Q: The target is a DUF732 domain-containing protein from Mycobacterium, possibly just one domain of it: MALLAIGYAPAPAAHADATENLLSAVAQARAGTSCGALRPNPVVDQVAAKINQSTQDYMEHRATQTPLYDPLTGLKILGYGGSKASLLQGASTSDADSIKALILQGYNKIPDCTFADIGANMQQNERTGYWLTAVVLAGP

The starting nanobody, numbered sequentially along its chain, is: QVQLVESGGGLVQPGRSLRLSCAASGYTGRIFSMAWYRQAPGKQRELVASILEIGVPEYADSVKGRFTISRDNGKNTVYLQMNSLKPEDTAVYYCNVDDDDYWGQGTQVTVSS

Computed backbone of the complex, before any changes:
């Protein structure tokens, strides 16, 4: 198993700063609730990224299957120990508006105190200019 | 039982507008993609527009700028606003869900002077 840094360079559409902004926005929304903070989790990040990539593959006609919707299956495969998960998504031609769309979609999930962990991913589809946001909330 | 019911077609003069609707019923899960296809006599069915659950649209080149696709996820309903209609838009319009091979009966759009 050779893990070469050159082979793991992110695609030009993947944007780490945008993903950090998404994570920060959800954390701020969570802080306004009665719940404890969500813990960023690399396994949960990987699931969010896989979901976003599957959406892009479908948009670009590289896949005939619909994108991944069920975050719990991916979490279990990657060894996450909890049994609860929810997927939040957004899309817009503006990164900020894509984040806003996700936050609005998540109005009743972000205050659910049974979620303990979070993963996030943002990617921009180069052909259309759309920013795709994915957040996975996970818990025991 | 899943059903796709298209409506809103008709006979209109060039330059006018129509709005198509398609309600999808009988689906128990998420519908990822909703789309409009059209088929003119003697031609193959072609994609007109599609829209993802998250709201990202795509359009055939021949309709960009004239047609707008939208959906209401709460009603599992997709719409096609067709402006500046041309005779070459004449076809039976079909909606489709998740690129499945199930099709409704379609709705006829005829653009003629």
């Amino acid at each position: 198993m050779a893990l070469l840094a050159i082979g793991y360079a992110p695609a030009p559409a993947a944007h780490a700063d945008a993903t950090e902004n998404l994570l920060s926005a959800v954390a701020q929304a969570r802080a306004g609730t009665s719940c404890g903070a969500l813990r960023p989790n690399p396994v949960v990040d990987q699931v969010a990224a896989k979901i976003n990539q599957s959406t892009q593959d479908y948009m670009e006609h590289r896949a005939t299957q619909t994108p991944l919707y069920d975050p719990l299956t991916g979490l279990k495969i990657l060894g996450y120990g909890g049994s609860k998960a929810s997927l939040l998504q957004g899309a817009s031609t503006s990164d900020a508006d894509s984040i806003k769309a996700l936050i609005l979609q998540g109005y009743n999930k972000i205050p659910d105190c049974t979620f303990a962990d979070i993963g996030a991913n943002m990617q921009q589809n180069e052909r259309t200019g759309y920013w795709l946001t994915a957040v996975v909330l996970a818990g025991p | 039982q899943v059903q796709l019911v298209e409506s809103g077609g008709g006979l209109v003069q060039p330059g006018r507008s129509l709005r198509l609707s398609c309600a999808a019923s009988g689906y128990t899960g998420r519908i990822f993609s909703m789309a409009w296809y059209r088929q003119a006599p003697g031609k193959q069915r072609e994609l007109v527009a599609s829209i993802l659950e998250i709201g990202v649209p795509e359009y055939a080149d021949s309709v960009k700028g004239r047609f707008t696709i939208s959906r209401d996820n709460g009603k599992n309903t997709v719409y096609l606003q067709m402006n500046s209609l041309k005779p070459e838009d004449t076809a039976v319009y079909y909606c489709n869900v998740d690129d499945d091979d199930y099709w409704g009966q379609g709705t006829q759009v005829t653009v003629s002077s």

A: Every structure and binding outcome here is a computed prediction, with no measurement behind it.

Q: The first trial makes Asp98→Asn in the binder's CDR3, where aspartate rests against target Thr66. What happens?

A: Predicted affinity is higher, and the mutation enters the parent sequence. Asparagine keeps the Thr66 contact. It has nearly the same shape without the charge, so this spot may prefer a neutral polar group.

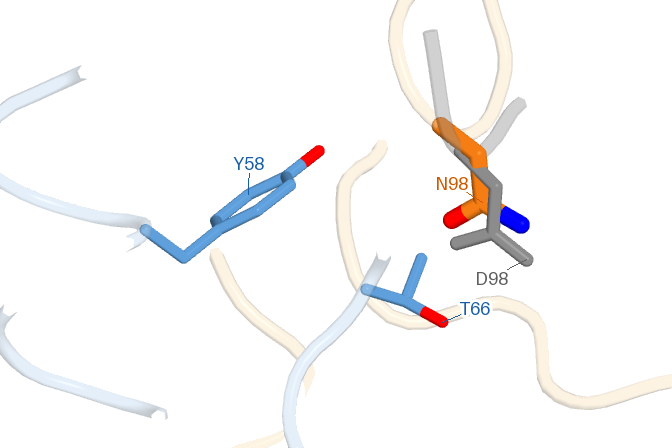
Binder Asp98→Asn beside target Tyr58 and Thr66, with the old side chain gray, the new one orange and target residues blue. Throughout, dashed lines are the polar contacts of just the one model drawn; a bond that most other predictions lack is treated as absent in the text.

Q: Next come Leu52→His and Val56→Ile in CDR2. The leucine lies against target Tyr58 and Met59, and the valine against target Tyr130.

A: Predicted binding is far weaker, so both are dropped. No reliable bound arrangement emerges. A polar ring may suit the hydrophobic patch poorly, or isoleucine may crowd it, but the two effects cannot be separated.

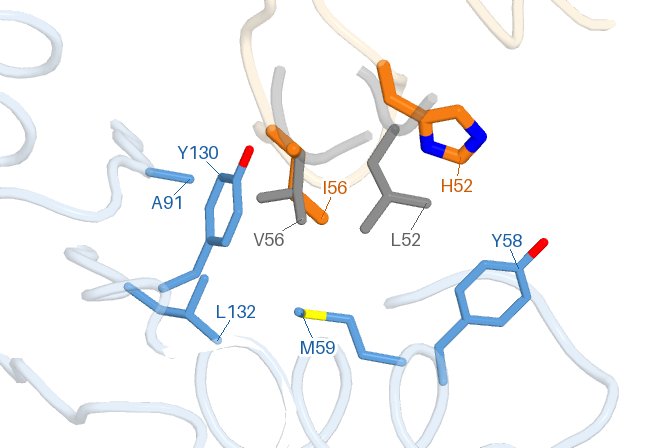
Binder Leu52→His and Val56→Ile with target Tyr58, Met59, Ala91, Tyr130 and Leu132.

Q: What about Asp99→Met in CDR3, where aspartate hydrogen-bonds to target Tyr58?

A: Predicted affinity falls sharply, and aspartate stays. Methionine only leans on Tyr58, while binder Ser33 picks up a hydrogen bond to it. Nonpolar contact seems a poor substitute for a polar bond from position 99.

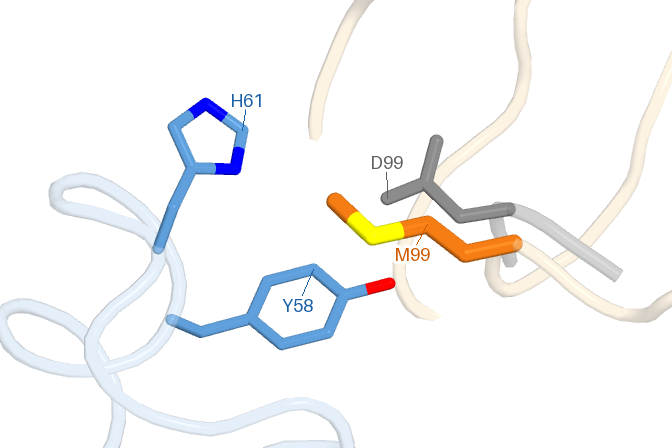
Binder Asp99→Met near target Tyr58 and His61.

Q: Take Ser33→Ile in CDR1 together with Ile54→Tyr in CDR2. The serine touches target Tyr58, and the isoleucine target Gln89 and Ala91.

A: The pair gives much weaker predicted binding and is discarded. The binder has no dependable placement on the target. Both side chains grow, so crowding is plausible, though either could be responsible.

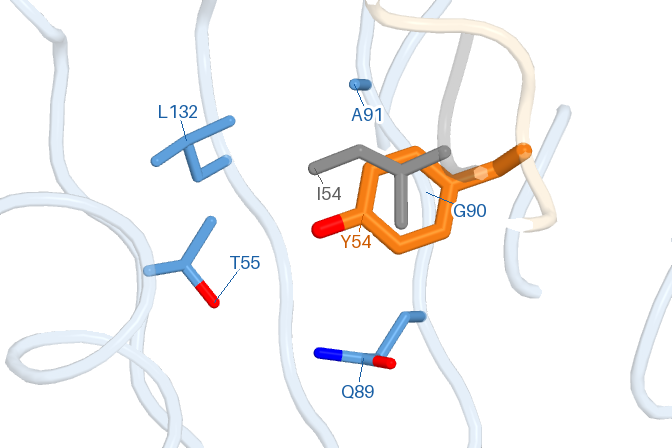
Binder Ile54→Tyr with target Thr55, Gln89, Gly90, Ala91 and Leu132.

Q: How does Asn98→Glu fare, given that asparagine sits against target Thr66?

A: Predicted affinity is much lower, so asparagine remains. Glutamate only grazes Thr66, and binder Asp99 loses its hydrogen bond to target Tyr58. Restoring the negative charge on a longer side chain probably unsettles this part of the loop.

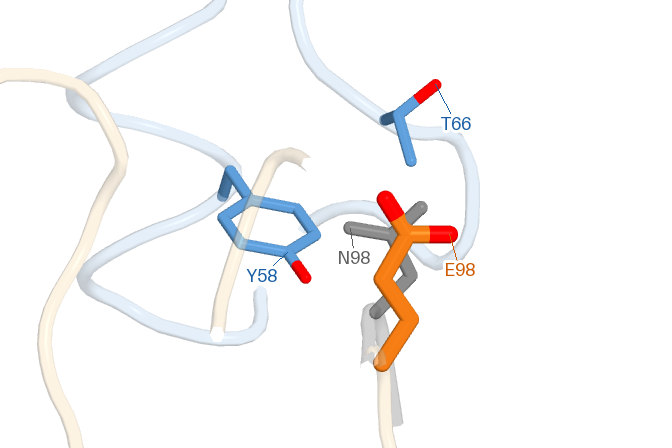
Binder Asn98→Glu beside target Tyr58 and Thr66.

Q: And Val56→Phe, replacing the valine that meets target Tyr130?

A: Valine is kept, because predicted binding weakens greatly. Phenylalanine reaches target Met59 as well as Tyr130, but binder Pro57 loses touch with Tyr130. The ring may gain its extra contact by pushing the neighboring loop away.

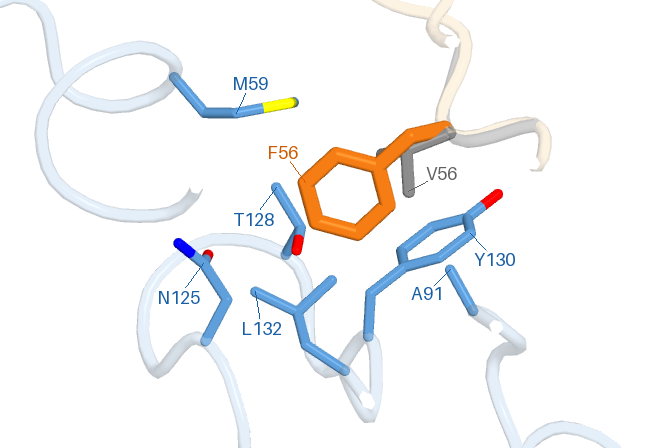
Binder Val56→Phe among target Met59, Ala91, Asn125, Thr128, Tyr130 and Leu132.

Q: In CDR1, Arg30 lies on target Tyr69 and hydrogen-bonds to target Gln89 and the Pro67 backbone. What does Arg30→His do?

A: Predicted affinity is about the same, and the parent sequence keeps arginine. Histidine holds on to Tyr69 but makes neither hydrogen bond. Binder Phe32 shifts from target Tyr58 to Tyr69, and binder Ser33 replaces Asp99 in bonding to Tyr58. Either arginine's bonds contribute little or these rearrangements compensate.

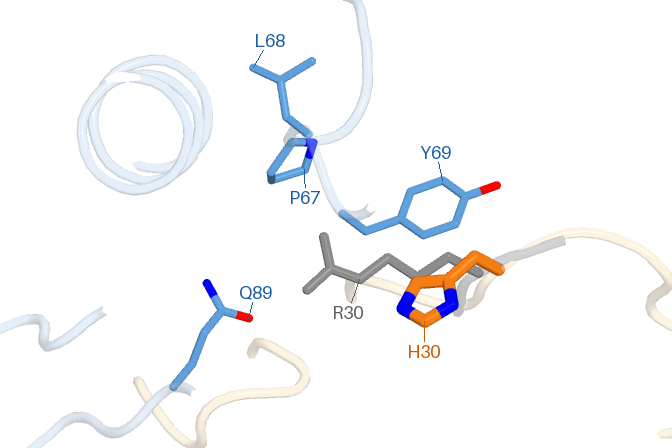
Binder Arg30→His with target Pro67, Leu68, Tyr69 and Gln89.

Q: Asp99→Ile changes the aspartate that hydrogen-bonds to target Tyr58. What is the result?

A: Predicted binding is weaker, and the mutation is left out. Isoleucine touches target Tyr58, Thr64 and Gln65, but its side chain cannot hydrogen-bond. As with methionine, hydrophobic contact apparently fails to repay that loss.

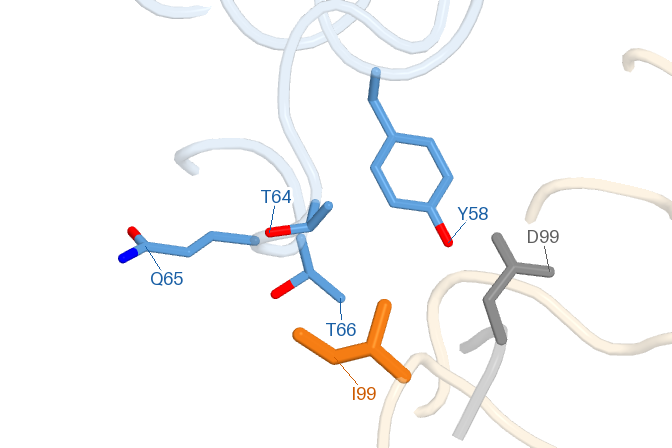
Binder Asp99→Ile with target Tyr58, Thr64, Gln65 and Thr66.

Q: Now Ser33→Lys comes with Asp99→Arg. Both old residues meet target Tyr58, serine by packing and aspartate by a hydrogen bond.

A: Predicted affinity rises, and both join the parent sequence. Lysine still lies against Tyr58. Arginine packs against target Tyr58 and His61, and hydrogen-bonds to His61 and the Tyr58 backbone. The backbone of binder Asn98 also gains a bond to Tyr58, while binder Leu52 loses contact with that tyrosine. The richer polar network is a likely explanation, but neither mutation is tested alone, so the credit belongs to the pair.

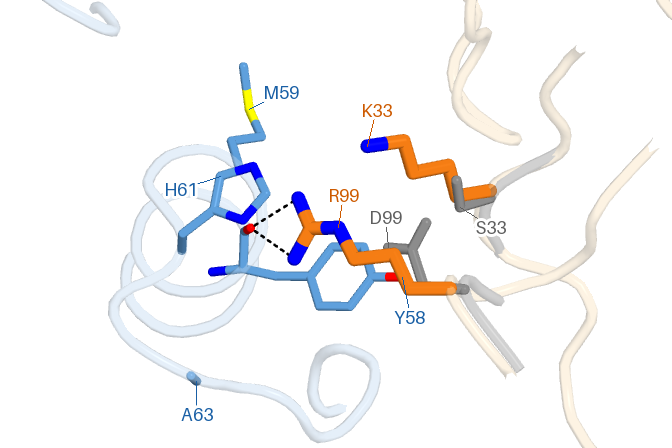
Binder Ser33→Lys and Asp99→Arg with target Tyr58, Met59, His61 and Ala63.

Q: What follows from Pro57→Lys in CDR2, where proline rests on target Tyr130?

A: Stronger binding is predicted, so lysine is carried forward. Its backbone hydrogen-bonds to Tyr130, and binder Glu58 gains contact with target Thr128. Proline lacks a backbone NH and restricts the loop's shape, so removing it may matter more than adding a positive charge.

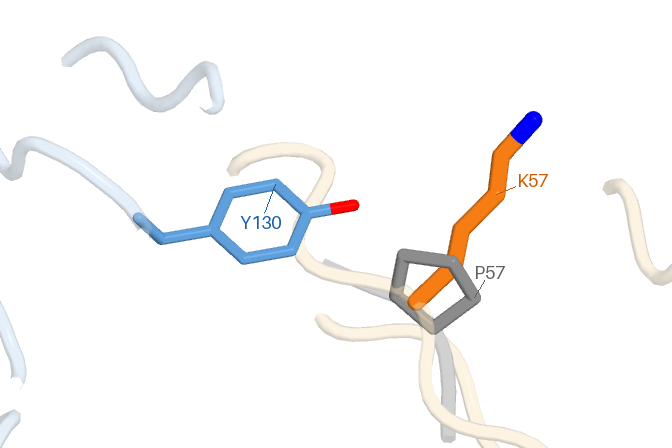
Binder Pro57→Lys beside target Tyr130.

Q: Consider Lys33→Trp with Ile54→Tyr. The lysine contacts target Tyr58, and the isoleucine target Gln89 and Ala91.

A: Together they lower predicted affinity steeply, and neither is retained. Tryptophan still meets Tyr58, and tyrosine adds target Gly90 to the existing contacts, so the contacts do not explain the drop. Tyrosine at 54 features in two poor pairs, which is suggestive without isolating it.

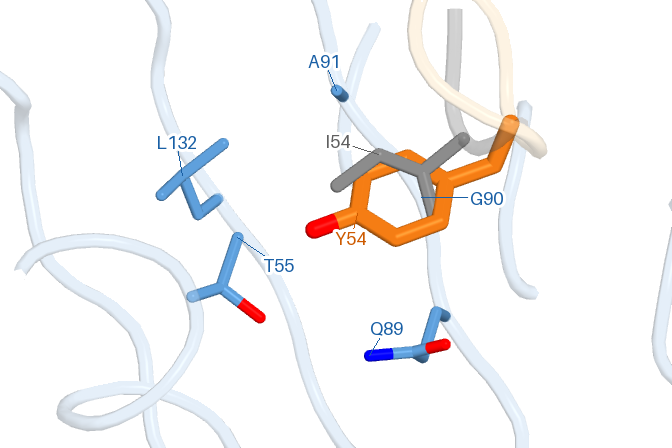
Binder Ile54→Tyr with target Thr55, Gln89, Gly90, Ala91 and Leu132.

Q: How about Asn98→Ile with Arg99→Leu? The asparagine touches target Thr66 and bonds through its backbone to target Tyr58. The arginine packs on target Tyr58 and His61, and hydrogen-bonds to His61 and the backbones of Tyr58 and, in this parent sequence, Ala63.

A: Predicted binding becomes far weaker, and both are rejected. The modelled complex is too uncertain to assign contacts. Two hydrophobic side chains probably cannot sustain the polar network, though their separate shares are unknown.

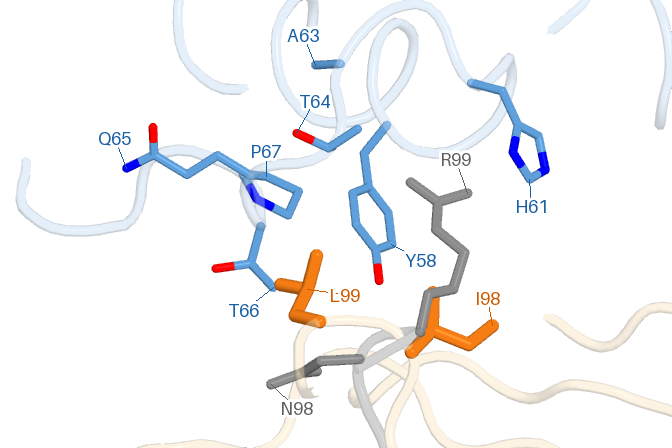
Binder Asn98→Ile and Arg99→Leu laid onto the parent sequence's pose, with target Tyr58, His61, Ala63, Thr64, Gln65, Thr66 and Pro67.

Q: Asn98→Ser replaces the same asparagine, with its target Thr66 contact and its backbone bond to target Tyr58. How does it compare?

A: There is a large drop in predicted affinity, so asparagine stays. Serine merely brushes Tyr58, and binder Arg30 loses its bond to the target Pro67 backbone. Being neutral and polar is apparently not enough, and asparagine's size and shape may matter too.

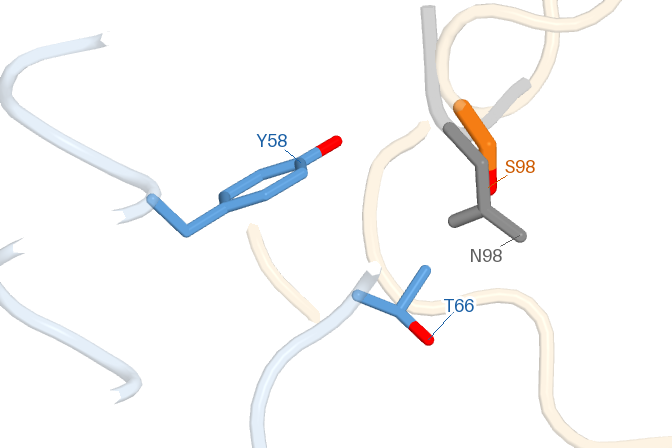
Binder Asn98→Ser beside target Tyr58 and Thr66.

Q: Binder Glu58, in CDR2, forms a salt bridge with target Arg127 and touches target Thr128. What happens with Glu58→Phe?

A: Predicted binding weakens, and glutamate is retained. Phenylalanine finds no lasting contact with the target. Losing the charge pairing with nothing in return is the likely cost.

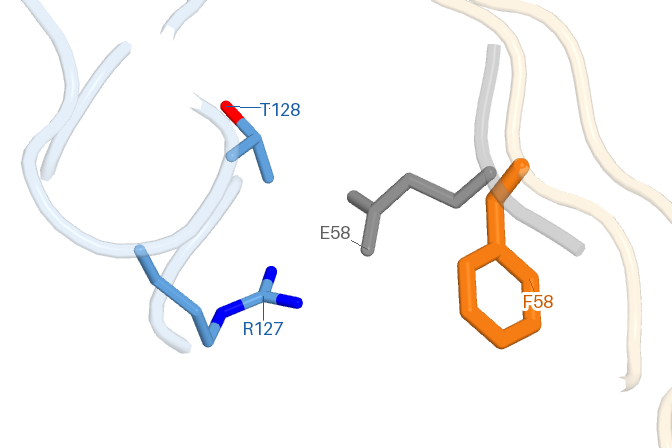
Binder Glu58→Phe near target Arg127 and Thr128.

Q: And Val56→Tyr, with valine now sitting against both target Met59 and Tyr130?

A: Far lower predicted affinity keeps it out of the parent sequence. Tyrosine holds both contacts and adds target Thr128, but binder Lys57 loses its backbone bond to Tyr130 and binder Glu58 loses Thr128. As with phenylalanine, a large ring seems to displace its neighbors.

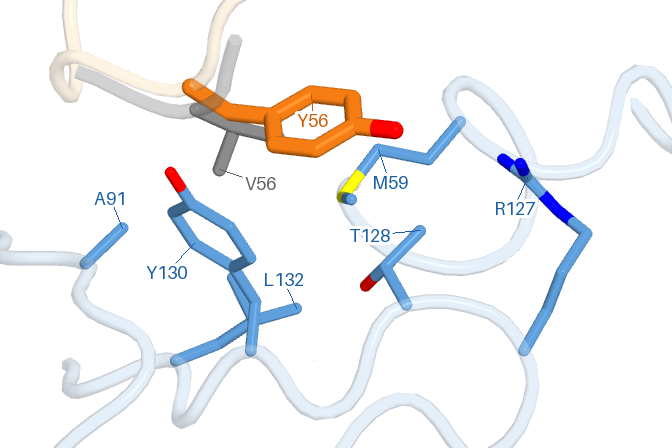
Binder Val56→Tyr among target Met59, Ala91, Arg127, Thr128, Tyr130 and Leu132.

Q: What does Val56→Thr do at that same site against target Met59 and Tyr130?

A: Predicted affinity is lower, so valine stays. Threonine keeps Tyr130 but loses Met59. It resembles valine with a hydroxyl in place of one methyl, which suggests that the site wants nonpolar character as well as small size.

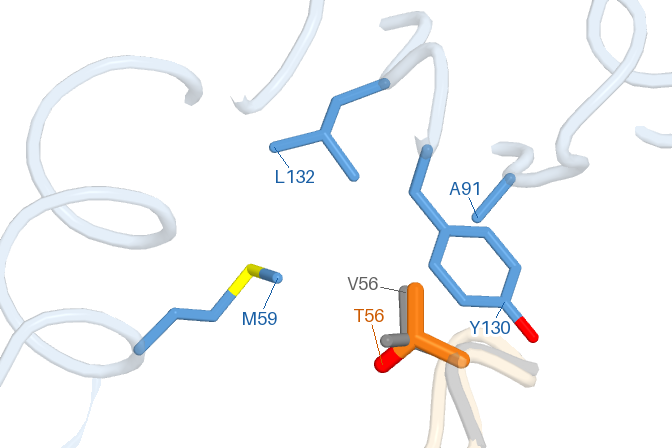
Binder Val56→Thr with target Met59, Ala91, Tyr130 and Leu132.

Q: Gly55→Glu changes a CDR2 glycine that hardly reaches target Tyr130. What is the effect?

A: Predicted binding is essentially unchanged, and the parent sequence keeps glycine. Glutamate likewise only skims Tyr130, so its side chain probably points away from the interface.

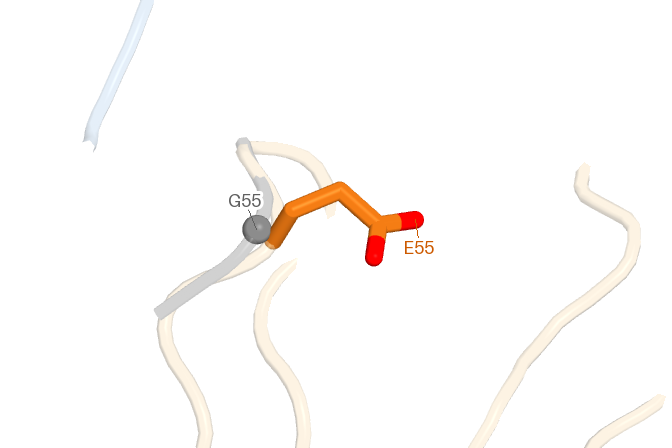
Binder Gly55→Glu, with no target residue close enough to be drawn.

Q: In CDR1, Phe32 packs against target Tyr58, Thr66 and Pro67. How does Phe32→Leu fare?

A: Predicted affinity is far lower, and phenylalanine remains. Leucine keeps Thr66 and Pro67 but loses Tyr58. Two hydrogen bonds also disappear, from binder Arg30 to the Pro67 backbone and from the binder Asn98 backbone to Tyr58. The aromatic ring seems to fill a space that helps seat both CDR1 and CDR3.

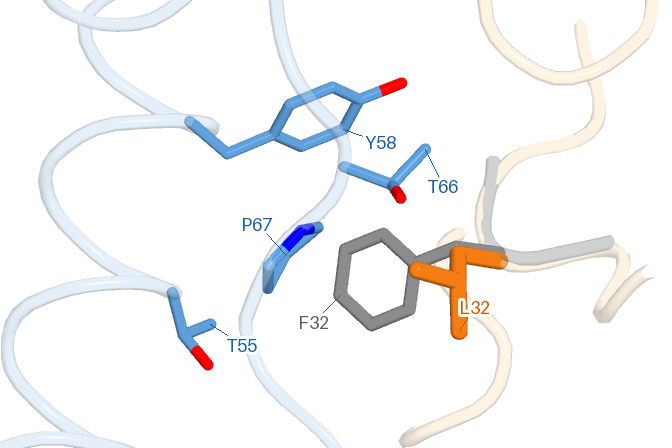
Binder Phe32→Leu with target Thr55, Tyr58, Thr66 and Pro67.

Q: Which design comes out best overall?

A: It carries Ser33→Lys, Pro57→Lys, Asp98→Asn and Asp99→Arg. Its predicted binding is far stronger than the starting nanobody's, and its interface is modelled with confidence. The sequence is: QVQLVESGGGLVQPGRSLRLSCAASGYTGRIFKMAWYRQAPGKQRELVASILEIGVKEYADSVKGRFTISRDNGKNTVYLQMNSLKPEDTAVYYCNVNRDDYWGQGTQVTVSS

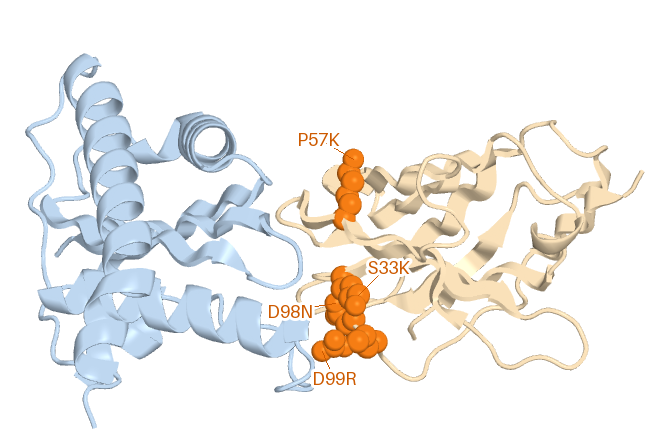
The whole final complex, with the target pale blue, the binder pale orange and the side chains that differ from the start as orange spheres.

Q: What does this target want from a binder?

A: The predictions favor a binder gathered around the target's helical Tyr58 and the loop that follows it. Binder position 32 does better with phenylalanine than leucine, spanning target Tyr58, Thr66 and Pro67. Position 98 prefers asparagine to aspartate, glutamate or serine. Arg99, favored together with Lys33, supplies a long hydrogen-bond donor that reaches target His61 and nearby backbone.

At a second patch, they favor small, nonpolar valine at binder position 56 against target Met59 and Tyr130, a backbone at 57 that can bond to Tyr130, and an acidic residue at 58 facing target Arg127. Binder Leu52 and Ile54 supply hydrophobic contact, though they are only ever changed in pairs. Binder positions 30 and 55 each tolerate the one substitution tried.

The predictions argue against aromatic rings or threonine at binder position 56, proline at 57, an aromatic in place of the acid at 58, and hydrophobic side chains at 99. Touching more of the target is not expected to help when it costs nearby hydrogen bonds or packing.